Researcher: The target is a tyrosine-protein phosphatase domain-containing protein from Strongyloidea.

Target sequence: MTMNDCRLPQNLNKNRYRDVCPYDATRVHLVSSPNGDYINANYVNMEIPSSGIVNRYIACQGPLAHTSADHWLMVWEQLCTHIVMLTTTIERGRAKCHQYWPRLHESHEYGRLLVTCIRDRETPNCSYREFAVKDRTVRY

Starting minibinder: VSIFQASPEIAKKLREQGMPEQLVARADSPEKLRRFVEIVKRYLERAGAEEAAEELEEIVQQHIERN

Computed backbone of the complex, before any changes:
């Protein structure tokens, strides 16, 4: 299993940590990104294969500011509906993950996608947010 | 699209269990969503985060009832 694509010159700045890379064989390929097909993300199997049809999941790094549009594009192209986020935007005074989502009732453009936060609920142990995602290039 | 963001304390425990920084799912049916939630809940329970697991269950149930 190789990890050559993450080290290509055009992809170096897309990785939060230079030694945390997806394998070439299992990485997610972006289809319509103007920045190429690379994102630090890979397919994983989290279910027992013998139990029937296995739903495939994606493991990925927390996005950087300049990879946030590609992150939303991945979500869009892969028809993803849910993200579990296990990093914070700030941890121990350091930035860990960019805040790649709009605040409640705000819309932000991420490349060709318009993302709007429509629900934001906090509990003692988590934050839960819902977003509408629209492809701005669709004429209808 | 929903984002469930664990508090820093819970996130640290889950990362120590081997979960990635982000886990992303296509859960476009109630059955797929329940399976995804069961995976996350299992990790939360293993980390001793039973209150977070209960909060996740309630949030998901309300989501299902809305849709």
């Amino acid at each position: 299993m190789t990890m050559n694509d993450c080290r290509l010159p055009q992809n170096l700045n897309k990785n939060r940590y230079r030694d945390v890379c997806p394998y070439d064989a299992t990485r997610v390929h972006l289809v319509s990104s103007p920045n190429g097909d690379y994102i630090n993300a890979n397919y994983v199997n989290m279910e027992i294969p013998s139990s029937g049809i296995v739903n495939r999941y994606i493991a990925c790094q927390g996005p950087l500011a300049h990879t946030s549009a590609d992150h939303w594009l991945m979500v869009w192209e892969q028809l993803c509906t849910h993200i579990v986020m296990l990093t914070t935007t700030i941890e121990r005074g350091r930035a860990k993950c960019h805040q790649y989502w709009p605040r409640l009732h705000e819309s932000h453009e991420y490349g060709r996608l318009l993302v709007t936060c429509i629900r934001d609920r906090e509990t003692p142990n988590c934050s839960y947010r819902e977003f509408a995602v629209k492809d701005r290039t669709v004429r209808y | 699209v929903s984002i469930f963001q664990a508090s820093p304390e819970i996130a640290k425990k889950l990362r120590e269990q081997g979960m990635p920084e982000q886990l992303v799912a296509r859960a476009d049916s109630p059955e797929k969503l329940r399976r995804f939630v069961e995976i996350v809940k299992r990790y939360l329970e293993r980390a001793g985060a039973e209150e977070a697991a209960e909060e996740l269950e309630e949030i998901v149930q309300q989501h299902i009832e809305r849709n």

Modeller: The structures and binding outcomes are all predictions, with no experimental measurements behind them.

Researcher: What does S2A+E21V do to the binder?

Modeller: It is predicted to impair binding, so the start remains the current lead. Alanine in the first strand loses serine's hydrogen bond to target Y128, and valine in the loop loses glutamate's to the target G62 backbone. Backbone pairing survives, and neither swap can be blamed alone.

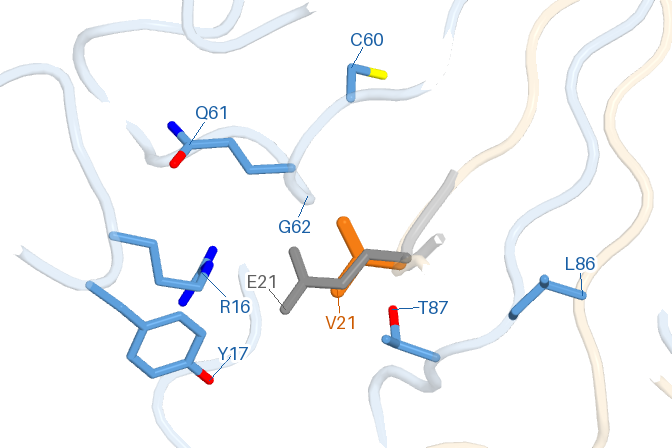
E21V near target Q61, G62 and T87, with the old side chain gray, the new orange and the target blue. The close-ups each come from a single predicted structure, whose polar contacts are dashed; only those that persist from model to model count as bonds in the text.

Researcher: And L14F+V24W+I39Y+E55L?

Modeller: That design comes out far behind in the prediction, with no reliable placement on the target. Binder V24, in the second strand, originally fits against target C80 and I83. Three larger aromatics may crowd the interface, but there are no new contacts to judge from.

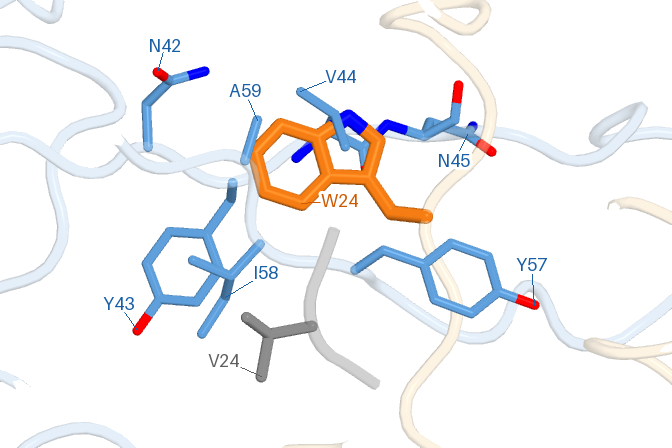
V24W overlaid on the earlier pose, beside target Y57, I58 and A59.

Researcher: How about I3F+Q22L+R26Y+E58Q?

Modeller: It is predicted to impair binding greatly, and its pose is also uncertain. Leucine cannot make the side-chain hydrogen bonds from binder Q22 to target H71 and Y100, and phenylalanine may overfill the hydrophobic site around binder I3.

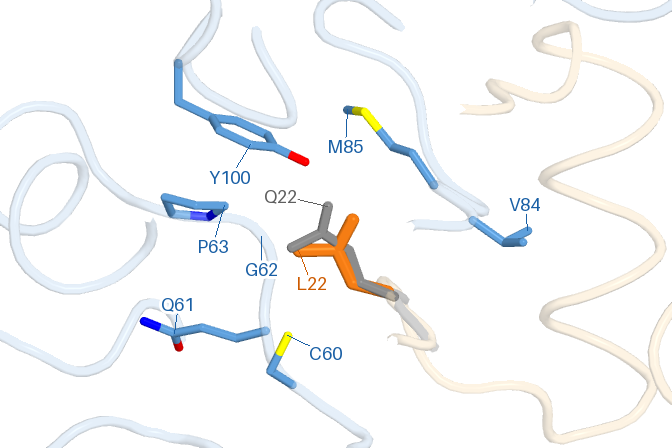
Q22L with target C60, G62, M85 and Y100.

Researcher: What happens with L14R+E21L?

Modeller: The pair falls far behind in the prediction. In the first helix, L14 rests on target L86, whereas arginine only grazes target E91. Binder A11 and R15 also leave target L86, which probably outweighs the new leucine's packing on target G62 and T87.

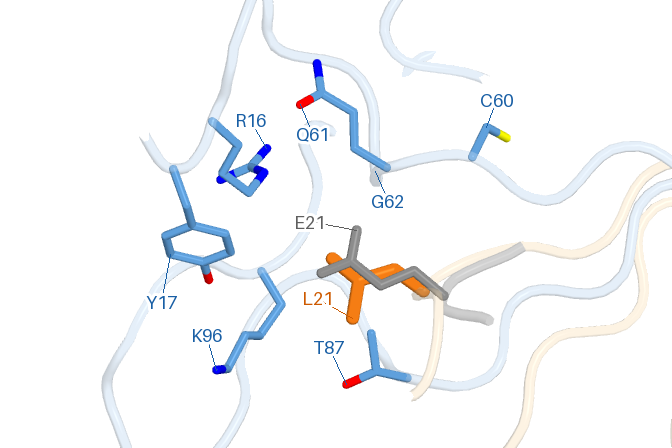
E21L beside target Q61, G62 and T87.

Researcher: And P20N+L33I?

Modeller: These are predicted to impair binding severely. The new residues still touch target A59 and H82, respectively, so the contacts explain little. Proline may help by stiffening its loop.

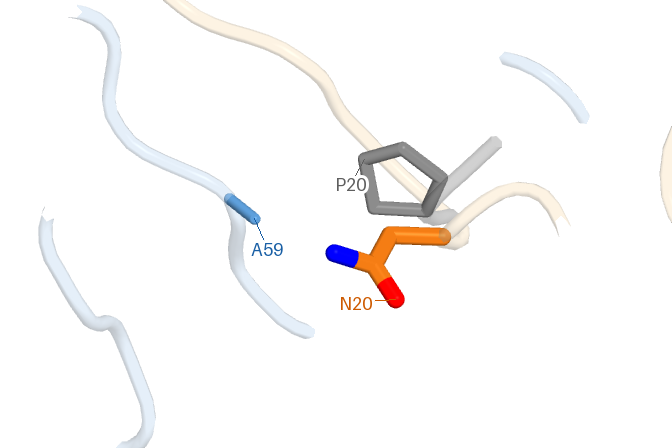
P20N next to target A59.

Researcher: What about A11W+L14Y?

Modeller: It lands far behind in the prediction. Tryptophan trades target L86 for T87, T88 and E91, while tyrosine keeps target L86 and adds T87. Binder R15 loses its contact with target L86, suggesting that the bulky rings disturb how the first helix sits.

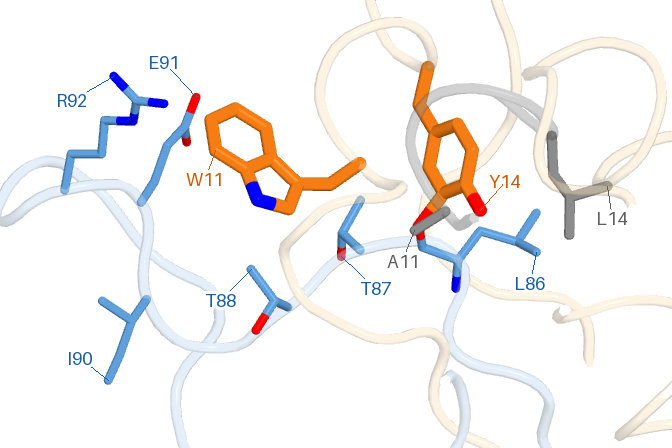
A11W+L14Y with target L86, T87, T88 and E91.

Researcher: How does S2A+A6M fare?

Modeller: It is predicted to improve binding and becomes the current lead. Methionine keeps the first strand's backbone bond to target M85 and adds hydrophobic packing on target L86. That plausibly offsets the hydrogen bond lost with S2A, though neither swap is isolated.

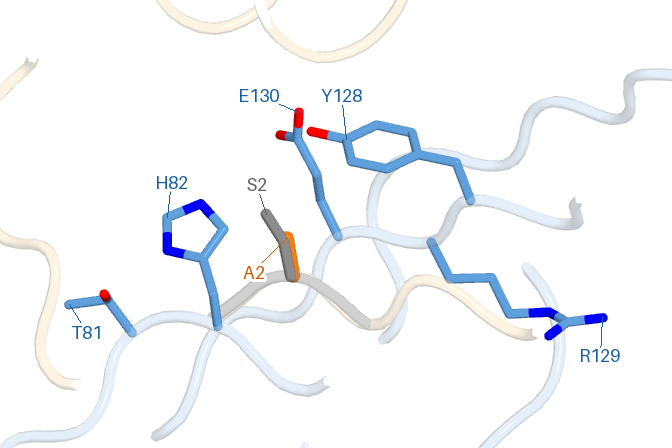
S2A beside target T81, H82 and Y128.

Researcher: On that background, what about I10V+F36V+A52L+I59E?

Modeller: The design comes out far behind in the prediction. The pose shifts, and valine at binder position 36 hardly reaches the patch phenylalanine covers, target Y57, H82 and V84. Glutamate at 59 hydrogen-bonds to target T123 and N125 but gives up isoleucine's packing on target R121 and Y128, apparently a poor exchange.

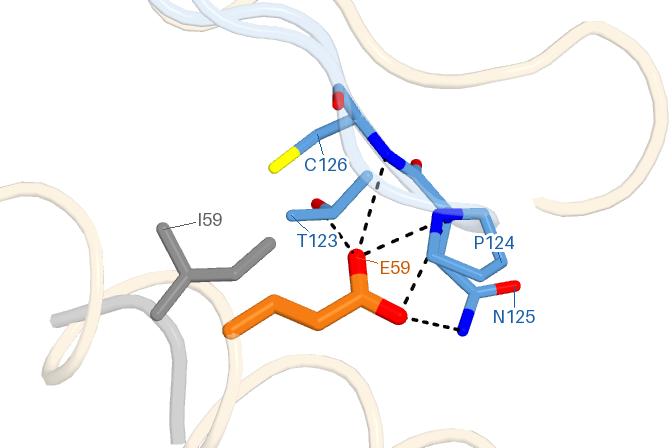
I59E near target T123 and N125, with the old binder overlaid on the new pose.

Researcher: And E55S+E58D?

Modeller: Together they are predicted to impair binding. Both third-helix side chains seem too short: serine loses the hydrogen bonds to target T123 and N125, and aspartate loses the salt bridge to target R121 despite keeping the charge.

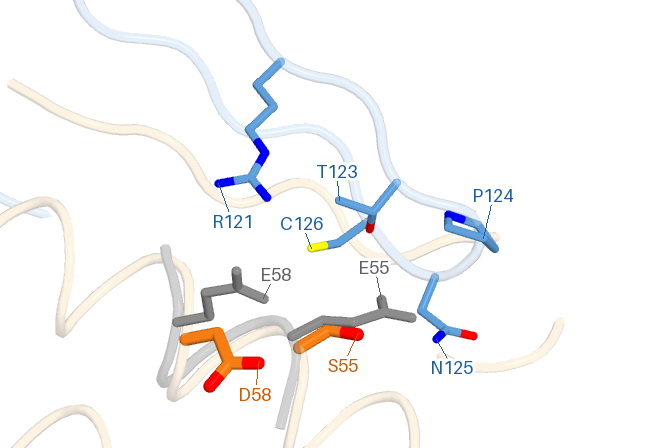
E55S+E58D with target R121, T123 and N125.

Researcher: What does I3V+F36I give?

Modeller: The prediction puts it far behind. Valine keeps target I83 and F131 but no longer reaches W72, M85 or Y100. Isoleucine, replacing the second helix's ring, only brushes target M46 and V84. Hydrophobicity without enough reach seems insufficient.

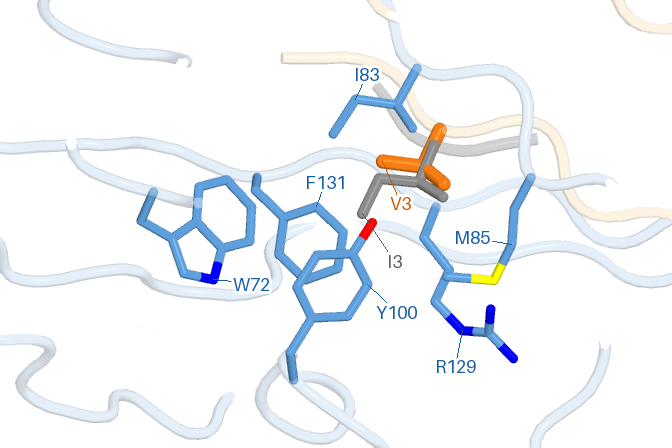
I3V among target W72, I83, M85, Y100 and F131.

Researcher: How about A11V+Q22N?

Modeller: It is predicted to impair binding sharply. Valine retains target L86 and adds T88. The shorter asparagine bonds to nearby backbone but loses glutamine's hydrogen bond to target Y100 and packing on target I83 and M85, the likelier cost.

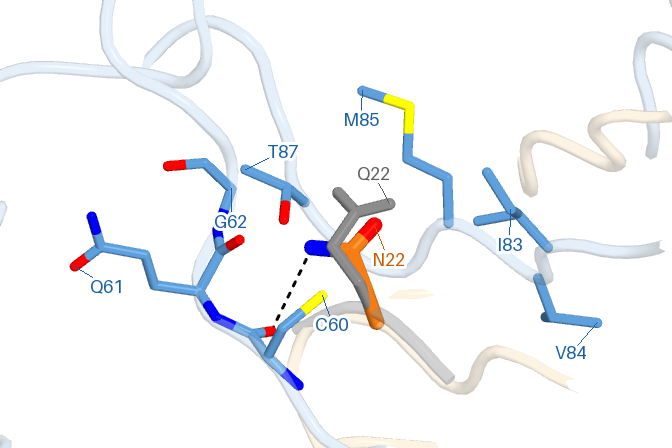
Q22N beside target C60, Q61, I83 and M85.

Researcher: And V37M+A49L?

Modeller: This pair comes out ahead in the prediction and joins the current lead. Methionine reaches from the second helix to target V84, where valine has no lasting contact. Loop position 49 stays off the target either way, so any contribution there is presumably indirect.

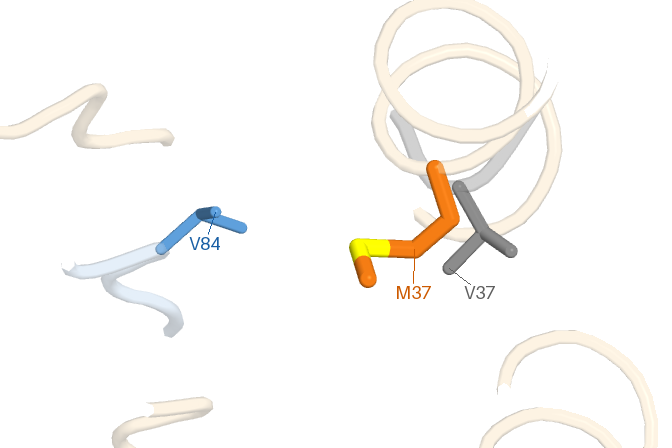
V37M next to target V84.

Researcher: What happens with P20E+E55P?

Modeller: They are predicted to impair binding heavily. Glutamate at binder position 20 leaves target A59, and proline at 55 forfeits the hydrogen bonds to target T123 and N125. Proline may also distort the third helix.

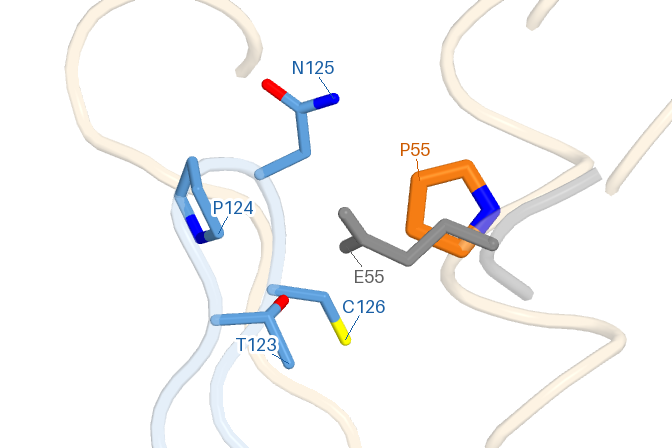
E55P with target T123, P124 and N125.

Researcher: And A11N+E21M+R26S+I59R?

Modeller: That set ends up far behind in the prediction. Asparagine and methionine both pick up target T87, and serine bonds to the target L79 backbone. Arginine at 59, however, gives up isoleucine's packing against target T123, C126 and Y128, a patch that may suit a charge poorly.

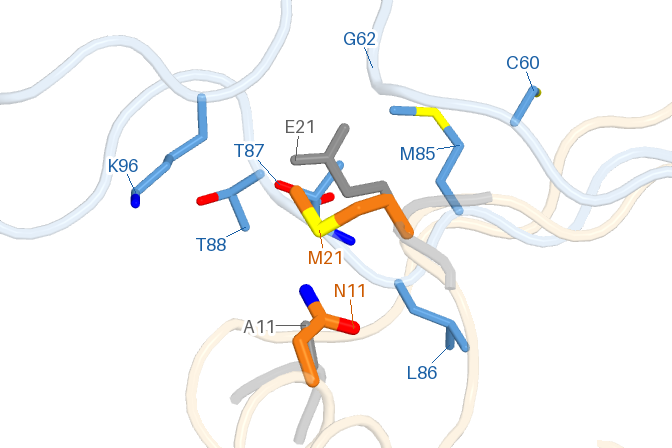
E21M+A11N near target G62, L86 and T87.

Researcher: What about A2M+R15K+A25S+R66H?

Modeller: It is predicted to impair binding. Methionine adds packing on target H82, R129 and E130, lysine keeps target L86, and serine bonds to target N55. Histidine loses arginine's salt bridge to target E130, one possible cause amid mixed changes.

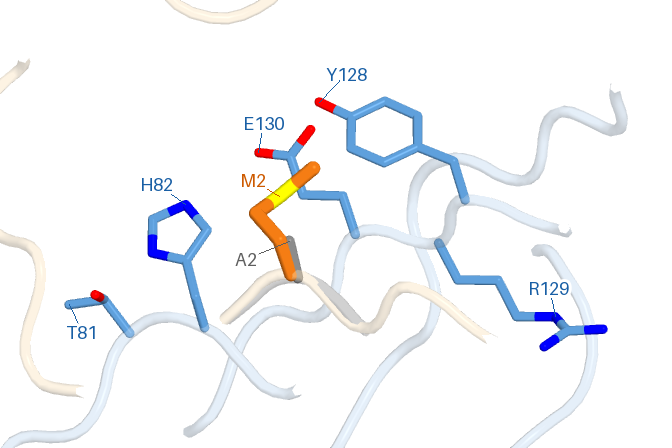
A2M beside target H82, Y128, R129 and E130.

Researcher: How does P8E+K12R+E21V+K32Q fare?

Modeller: It comes out ahead in the prediction, and all four swaps enter the current lead. Binder R12 and R15 now form salt bridges with target E91, perhaps outweighing the like charges of binder E8 near target E91 and binder R12 near target R92. Glutamine at 32 has no stable contact. E21V also appears in an earlier losing design, so its own effect is unclear.

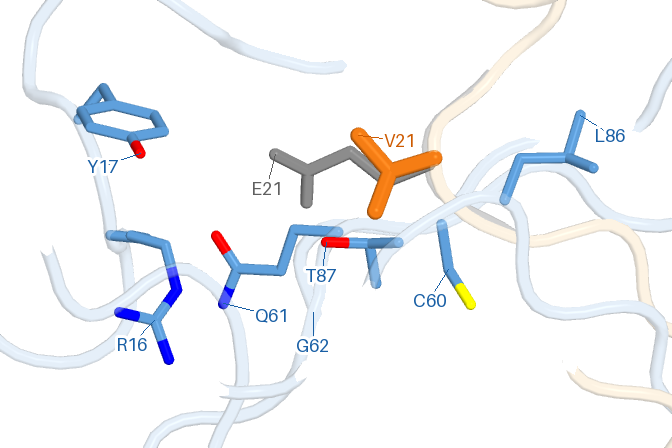
E21V with target Q61, L86 and T87.

Researcher: And Q5R+F36L?

Modeller: These are predicted to impair binding strongly. Binder Q5 hydrogen-bonds to target R129 and the T87 backbone; arginine loses both bonds and brings positive charge near target R129, probably causing repulsion. Leucine keeps target Y57 and V84 but misses H82.

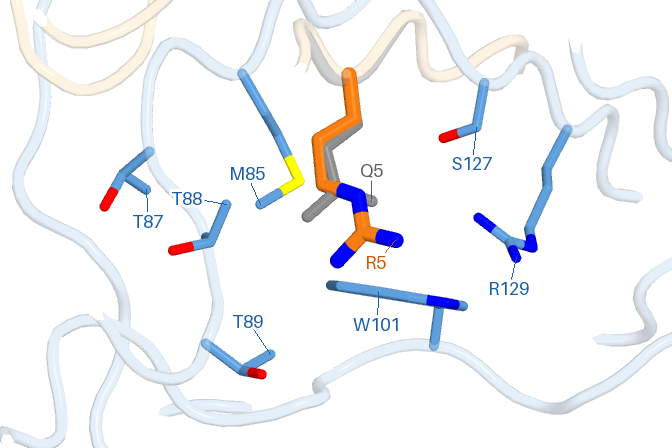
Q5R among target M85, T87, W101 and R129.

Researcher: What does A2D+E8L+R12Q+A25I do?

Modeller: It falls far behind in the prediction. The pose moves, aspartate at binder position 2 loses the backbone pairing with target T81 and I83, and leucine at 8 now pairs with target M85 and T87, suggesting a slipped strand. Glutamine drops the salt bridge to target E91, while isoleucine adds packing on target M46 and Y57.

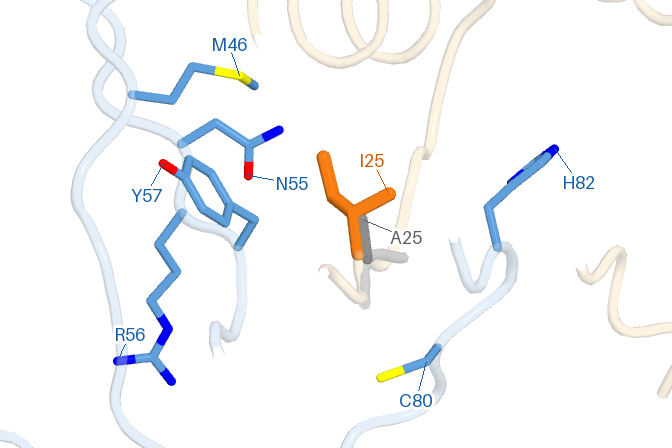
A25I beside target M46, Y57 and H82.

Researcher: Which design is best overall?

Modeller: The one carrying S2A+A6M+P8E+K12R+E21V+K32Q+V37M+A49L, which comes out far ahead of the start in the prediction and has a confidently modelled interface.

Final sequence: VAIFQMSEEIARKLREQGMPVQLVARADSPEQLRRFMEIVKRYLERAGLEEAAEELEEIVQQHIERN

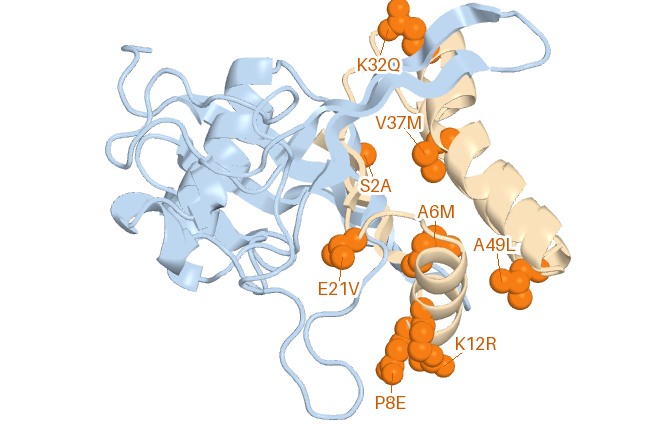
The final complex, with the target pale blue, the binder pale orange and side chains that differ from the start as orange spheres.

Researcher: What does this target want from a binder?

Modeller: The predictions favor two binder strands, positions 1 to 6 and 22 to 25, paired with the target's backbone. Since swaps always come in groups, side-chain preferences are inferences. Binder I3 suits the hydrophobic site around target W72, M85 and F131, while Q5 and Q22 supply neutral amides long enough to reach target R129 and Y100.

Around those strands, the predictions favor binder M6, a small A11 and L14 against target L86, with binder F36 and M37 over target V84. They also favor arginines at 12 and 15 near target E91, glutamate at 55 for target T123 and N125, and a nonpolar I59 against target Y128.

They disfavor resizing binder I3, shortening Q22, F36 or E55, replacing P20, putting aromatics at 11 and 14, and introducing charge at 2, 5, 14 or 59.